Questions and Answers on a Minibinder for a GntR Family Regulator

The target is a GntR family transcriptional regulator from Eubacteriales; the sequence shown may be one domain of it.

Target sequence: MQAFSSHDIFQTLYQQIMLLELKPGSTLRENALCEQFGVSRTPVRSVLQELRIAGLIEVTPYKSTRVTQLDFDTISQQIYLRNAVESAVMTDFAAACTPEQLAQLKTRNDALRRLAAQPHPDPRMFYELDSRLHESWFLATGKDQLWQLIQTSQNSYSRFRMLDLVAVGNFGDIVAEHDVLLDAIARNDTAAIRAQCSRHLYGGVMRLGEELSTKYADYFVSGTHWPDHAKEMQP

Starting binder sequence, the first parent sequence: SKILAKLASLVPQAKKLKKIVTDNIDDLKKLLEWMFEILDMLNKAEYDYDDEDDEENVKKVKKMKKVIRRMILEVLDKIDEVQ

In silico complex, binder last:
């Protein structure tokens, strides 16, 4: 009686992949998905093709379907792109923002601070609220399409950020990074905005460091050459 | 079991309160804080049930987490409207 649409199935699997509930490198079995959602193979195959096109799964002929592993070179380039675009957007925002807009951003960061102070902070809720904070200056400057481009092109970075949240649990540091950034925006200090944007976006790489190649090696493609510390990642 | 019954009571209470809190930003922020506390208790319960291999109650907790997360976003949107 309750039939899941292809869209519902896609959203469910997409969220599970992005939240690391379906871990990088794990196997997806078509028959198990049909059973899970109570549907035939056709809608499942359609969804798997959409996920493949999005780069979230890979299909090996005559073998299996797997959640894609993370590639640090890909993540580095996605951060580079996002930092270049977002620092420019933040600069535009700082030049034109109203006191009301800045107050709204501070209220949103206060919500993140309250969530971070809980004994068991919810990484999904934190990620969502963090993403909405960043989206604010794209929308306020009329850069909606750039935000959408970043969102659809940064799947590896998004999973990496989730790994930072679930593995390190460093929610308070992220909130403090936002405080510094919002202060730089309030002062319209372009040099401080660029420096803090870079520090903020590369923060997960610096926090996780060498543990990426040991504790979480199975999440990453084989033969990954890890940067020699965070200073190779900073522009 | 006792914690699941408590949480099953708290989630509908938060939903009812959300319906009646409309225009006072301080009340909205207090509601938001309470919803964060409920979500934290749900996360604790999920860890405990998962450690016990209690898949049925993990599923129940995950459903409640989805409801609370949605309400949090709605309250934040309302705060933006009032502010």

Every structure and every binding outcome below is computed, not measured, so take each one as a prediction.

1. With respect to the target, does the K to Q mutant at position 44 of the binder bind more tightly than the parent sequence? No, predicted binding is essentially unchanged, and the parent sequence stays. K44 sits on helix 2 and rests against the target's H120. Q44 hardly reaches H120, while the binder's D40 picks up a salt bridge with the target's R114 and a hydrogen bond to Q118. Perhaps those gains offset the weaker contact.

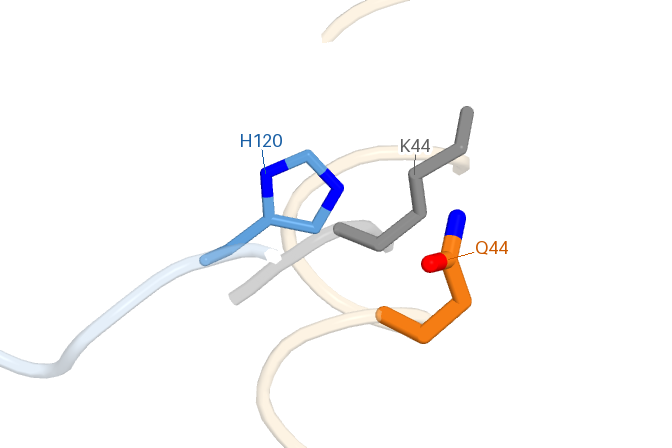
K to Q at position 44, beside the target's H120; the old side chain is gray, the new one orange and the target blue. Each close-up shows one of several predicted models, with close polar atoms joined by dashes; the discussion ignores those that don't recur across predictions.

2. How does D to E at position 40 change binding to the target? It leaves predicted binding as it is, so the parent sequence stays. D40, on helix 2, lies against the target's Q118, P119 and H120 and hydrogen-bonds to H120, both side chain and backbone. E40 keeps the contact with Q118 and P119 but loses H120. The negative charge survives in a longer side chain, which may be why so little changes.

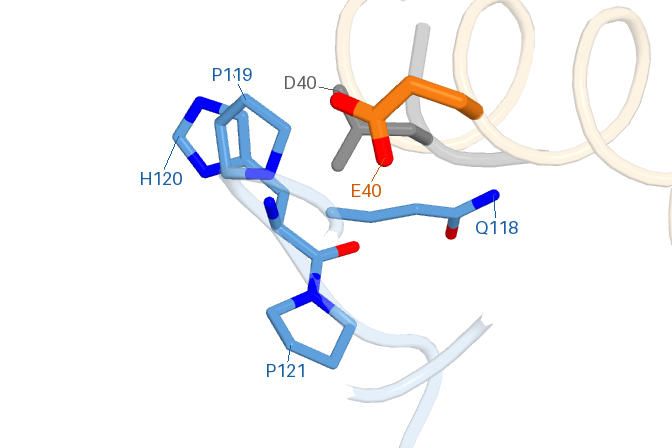
D to E at position 40, with the target's Q118, P119, H120 and P121.

3. Evaluate N to R at position 43: better binder, worse binder, or equivalent? Equivalent, by prediction, and the parent sequence stays. N43, on helix 2, touches the target's D122 and hydrogen-bonds to it and to the backbone of H120. R43 trades these bonds for one to the backbone of P121 and lies against H120, D122 and P123. A long, positively charged side chain beside acidic D122 is reasonable chemistry, and it may make up for the lost bonds.

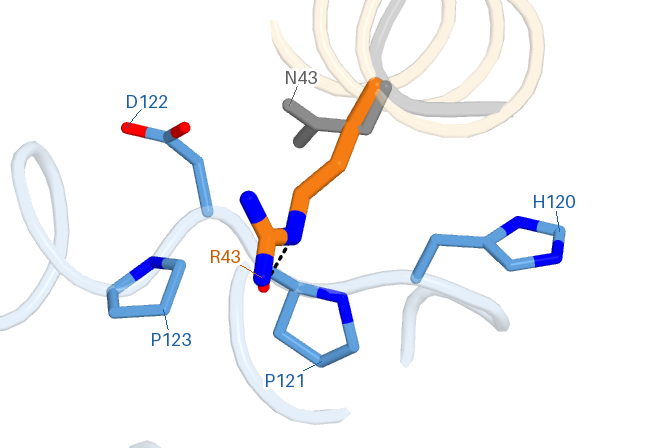
N to R at position 43, with the target's H120, P121, D122 and P123.

4. Does K to N at position 29 push the affinity of the binder up or down? Up, the model predicts, by a plain margin, and the mutant becomes the new parent sequence. K29, on helix 2, has only a glancing contact with the target's T107. N29 hydrogen-bonds to the target's R114 instead, though D80 of the binder loses a backbone hydrogen bond to Q104. Removing a positive charge near positively charged R114, and putting a polar group there, probably helps.

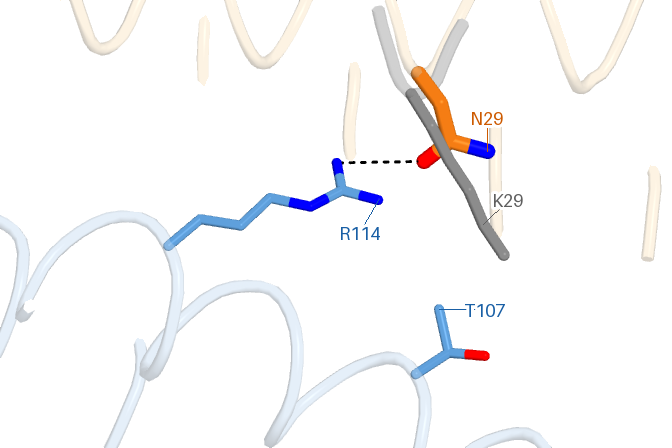
K to N at position 29, with the target's T107 and R114.

5. Can you tell whether K to Y at position 44 improves or worsens binding to the target? It worsens it, according to the prediction, and the parent sequence stays. Both K44 and Y44 lie against the target's H120, so the direct contact looks much the same. Loss of positive charge is a poor explanation, since Q at this position also lacks it and came out level. The bulky, rigid ring may simply fit less well, but the contacts do not settle the matter.

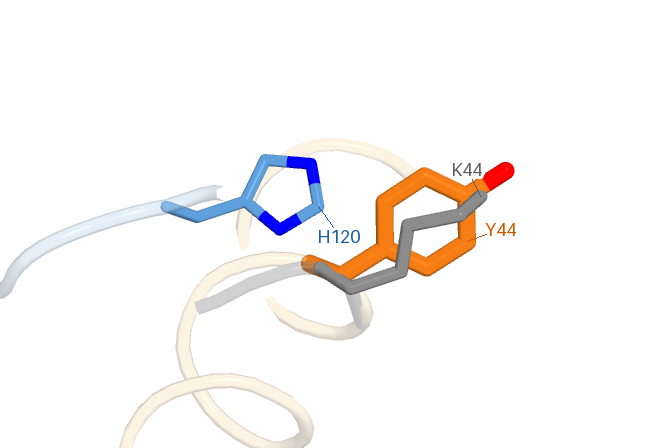
K to Y at position 44, beside the target's H120.

6. With respect to the target, does the L to D mutant at position 39 bind more tightly than the parent sequence? No; predicted binding is far weaker, and the parent sequence stays. L39, on helix 2, nestles against the target's D122 and M125. With D39 the model can no longer place the binder reliably, so there are no new contacts to read. The likely reason is charge: D swaps an oily side chain for a negative one, right beside acidic D122.

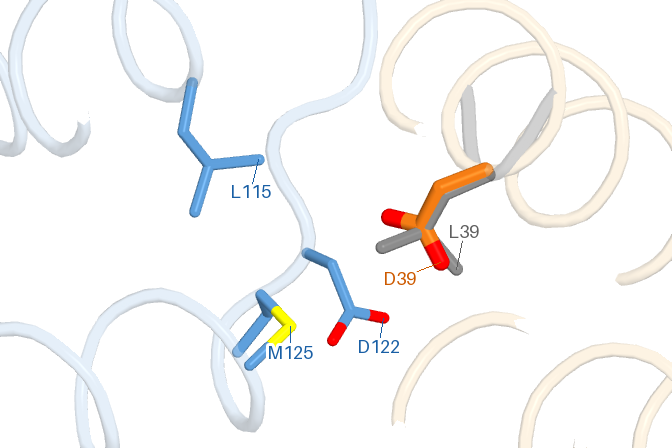
L to D at position 39, laid onto the earlier design's pose, with the target's L115, D122 and M125.

7. How does N to Y at position 43 change binding? It erodes it, in the prediction, and the parent sequence stays. Y43 lies against the target's H120 but gives up the hydrogen bonds to D122 and the H120 backbone, along with all contact with D122. R at this position also lost those bonds and came out level, yet it still touched D122. Losing D122 altogether may be what costs Y43.

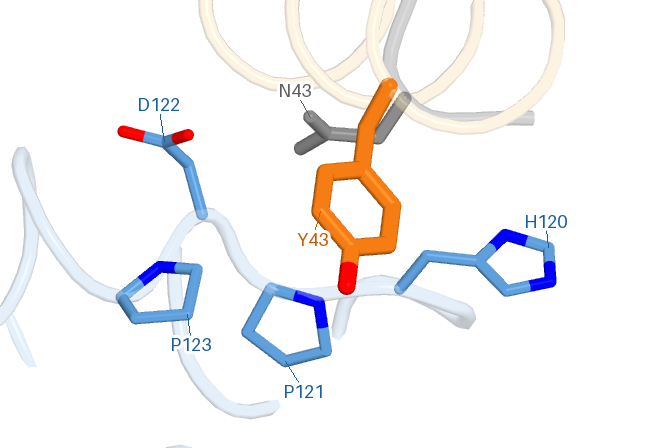
N to Y at position 43, with the target's H120, P121, D122 and P123.

8. Evaluate D to I at position 77: better binder, worse binder, or equivalent? A much worse binder, as modelled, so the parent sequence stays. D77, on helix 3, forms a salt bridge with the target's R132. I77 carries no charge and cannot form one, and the model no longer finds a trustworthy placement for the binder. Leaving R132 without its acidic partner is the probable cause.

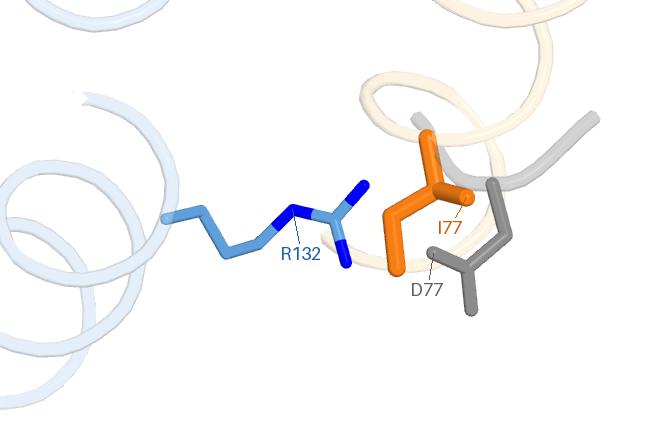
D to I at position 77, with the target's R132.

9. What is your opinion: does R to N at position 69 push the affinity up or down? Down, and by a large amount in the prediction; the parent sequence stays. R69, on helix 3, forms a salt bridge with the target's D122 and lies along R124 and M125, despite sharing its positive charge with R124. N69 is shorter and neutral, and the binder's placement is no longer dependable. Losing the charge pair with D122 is the likely reason.

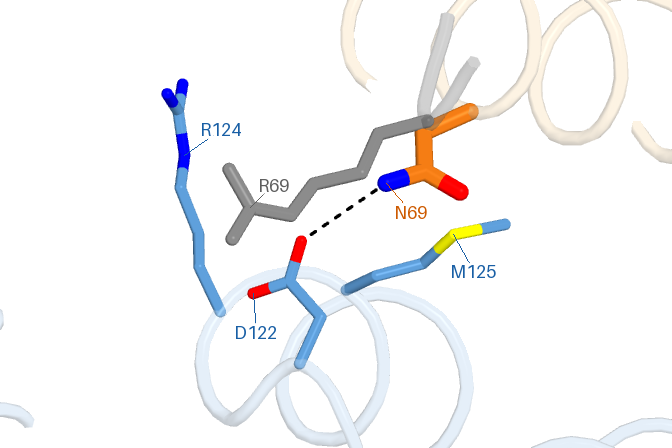
R to N at position 69, with the target's D122, R124 and M125.

10. Does E to L at position 37 improve or worsen binding to the target? Neither; it looks neutral in the prediction, and the parent sequence stays. E37 is on helix 2, at the fringe of the interface, with only a slight contact with the target's Q118. L37 has the same slight contact. Even a switch from charged to oily probably matters little where the side chain meets so little of the target.

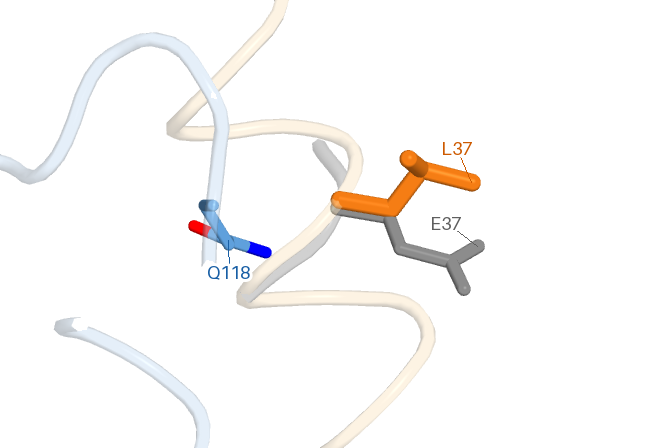
E to L at position 37, with the target's Q118.

11. With respect to the target, does the N to I mutant at position 43 bind more tightly than the parent sequence? No, predicted binding is essentially unchanged, and the parent sequence stays. I43 cannot hydrogen-bond through its side chain, yet it lies against the target's H120 and D122. The binder's K65 loses its salt bridge with D122, while F36 gains contact with Q118. Like R and unlike Y, I43 keeps touching D122, which may be enough here.

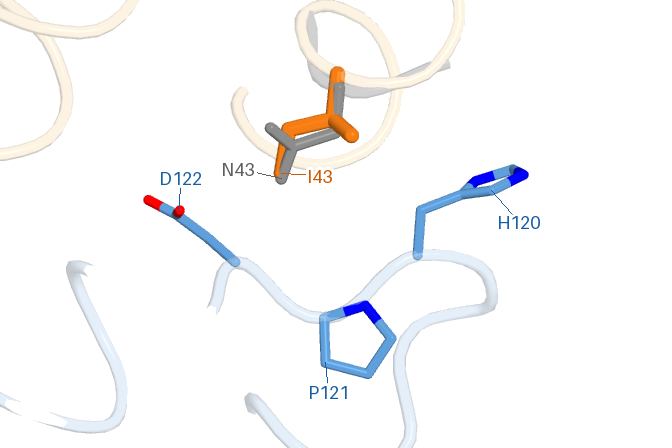
N to I at position 43, with the target's H120, P121 and D122.

12. How does Q to Y at position 83 change binding? It erodes it, the model predicts, and the parent sequence stays. Q83, in the loop at the binder's end, only grazes the target's Q104 and T107. Y83 lies firmly against both and hydrogen-bonds to T107, and F36 gains contact with Q118. On paper that is a richer interface, so the contacts do not explain the loss.

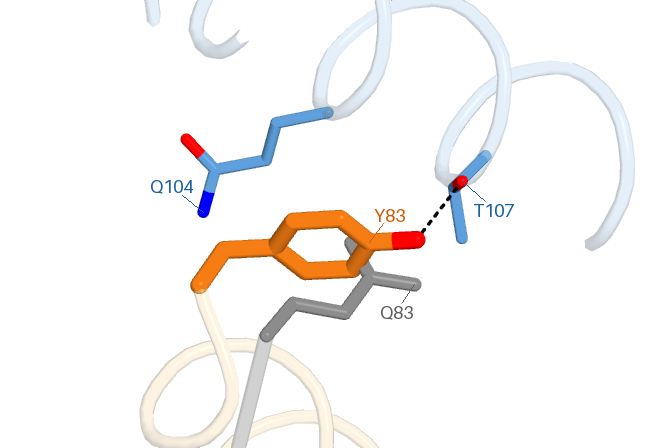
Q to Y at position 83, with the target's Q104 and T107.

13. Evaluate D to S at position 40: better binder, worse binder, or equivalent? A better binder, by a plain margin in the prediction, and it becomes the new parent sequence. S40 keeps the hydrogen bond to the backbone of the target's H120 and the contact with Q118 and H120, but leaves P119. Nearby, the binder's E33 gains a hydrogen bond to Q118, and F36 now touches Q118 too. A small, neutral, polar side chain may leave room for these neighbors.

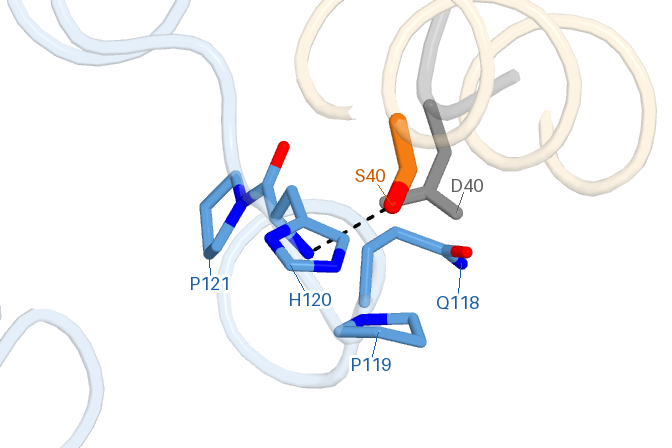
D to S at position 40, with the target's Q118, P119, H120 and P121.

14. Does F to V at position 36 push the affinity up or down? Neither direction, it seems from the prediction, so the parent sequence stays. F36, on helix 2, lies against the target's A111, R114, L115 and Q118. The smaller V36 keeps only L115 and Q118, but the binder's L32 now meets R114 and L76 meets A111. The side chain is still oily, and its neighbors may cover the surface it gives up.

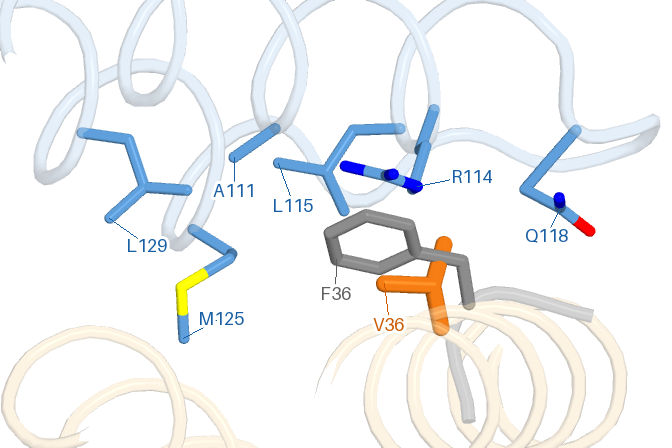
F to V at position 36, with the target's A111, R114, L115, Q118, M125 and L129.

15. Does L to R at position 39 improve or worsen binding to the target? It worsens it greatly, as predicted, and the parent sequence stays. R39 still touches the target's D122 and M125 and even adds a salt bridge with D122. Meanwhile N29 loses its hydrogen bond to R114, N43 its bond to D122, and R69 its salt bridge with D122. As with D, a charge replaces an oily side chain, which seems to suit this spot badly.

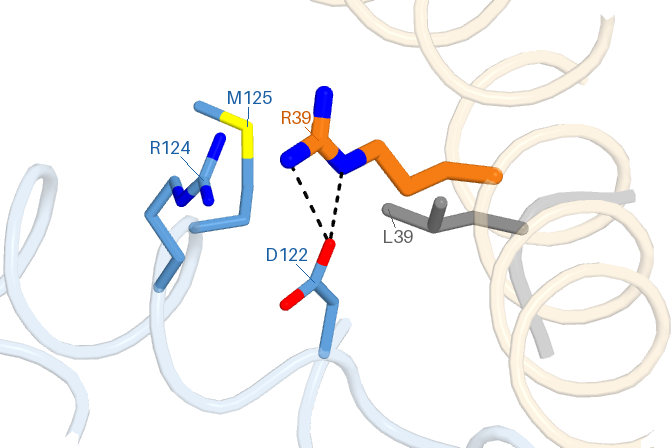
L to R at position 39, with the target's D122, R124 and M125.

16. With respect to the target, does the S to H mutant at position 40 bind more tightly than the parent sequence? No; predicted binding is far weaker, and the parent sequence stays. H40 still lies against the target's H120 but loses Q118 and the hydrogen bond to the H120 backbone. E33 loses its bond to Q118, and N43 loses its bond to the H120 backbone and its contact with D122. The much larger side chain probably crowds a spot that S fills neatly.

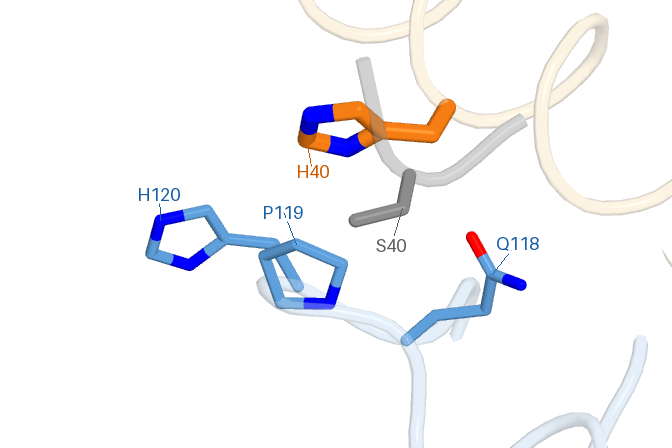
S to H at position 40, with the target's Q118, P119 and H120.

17. How does I to V at position 79 change binding? It leaves predicted binding as it is, and the parent sequence stays. I79, on helix 3, has no steady contact with the target, and V79 only brushes T107. The two side chains are both oily and close in size, so a small effect is what one would expect.

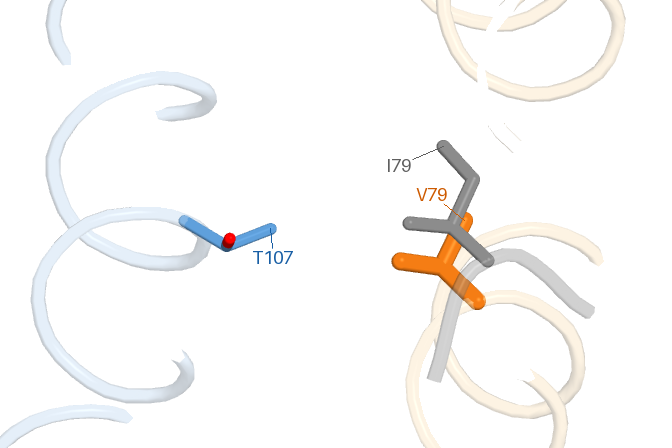
I to V at position 79, with the target's T107.

18. Evaluate D to L at position 80: better binder, worse binder, or equivalent? A better binder, by a plain margin in the prediction, and it becomes the parent sequence. D80, on helix 3, forms salt bridges with the target's R108 and R132. L80 gives up both, but lies against Q104, T107 and R108, and its backbone hydrogen-bonds to Q104. Broader oily contact may outweigh the lost charge pairs here.

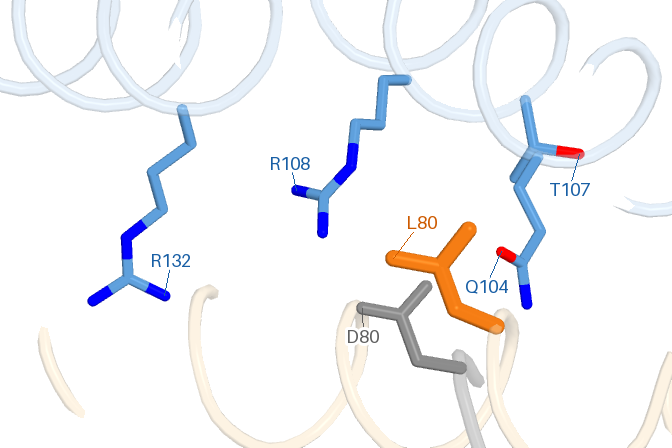
D to L at position 80, with the target's Q104, T107, R108 and R132.

The last mutant is the best overall. It carries K to N at 29, D to S at 40 and L in place of D at 80, and it is predicted to bind far better than the starting design.

Final binder sequence: SKILAKLASLVPQAKKLKKIVTDNIDDLNKLLEWMFEILSMLNKAEYDYDDEDDEENVKKVKKMKKVIRRMILEVLDKILEVQ

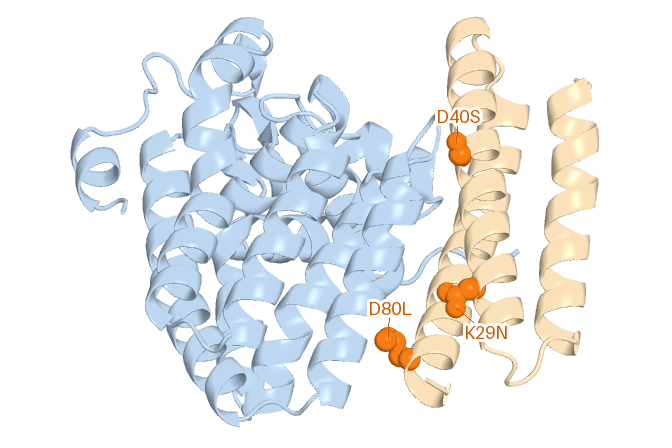
The whole final complex, target pale blue and binder pale orange, with the side chains that differ from the start as orange spheres.

So what does this target want from a binder? The predictions favor an oily side chain at position 39, against D122 and M125; both charged replacements cost a great deal. They favor R at 69 to pair with D122, and an acid at 77 to pair with R132. Acid is not needed everywhere near the arginines, though: at 80, oily L does better than D.

At 40, a small polar side chain looks best; E is no better than D, and H is to be avoided. At 29, N suits R114 better than K does. Position 36 accepts F or V, so an oily side chain seems to be enough. Position 44 takes K or Q but not Y, and 43 takes N, R or I but not Y. At 83, Q is preferred to Y, for reasons the contacts do not show. Positions 37 and 79 sit at the edge and matter little in the changes tried.

The broader lesson is that a new contact is no guarantee of a better binder: R39 and Y83 both gain some and are still predicted to do worse. Check what the neighbors lose as well.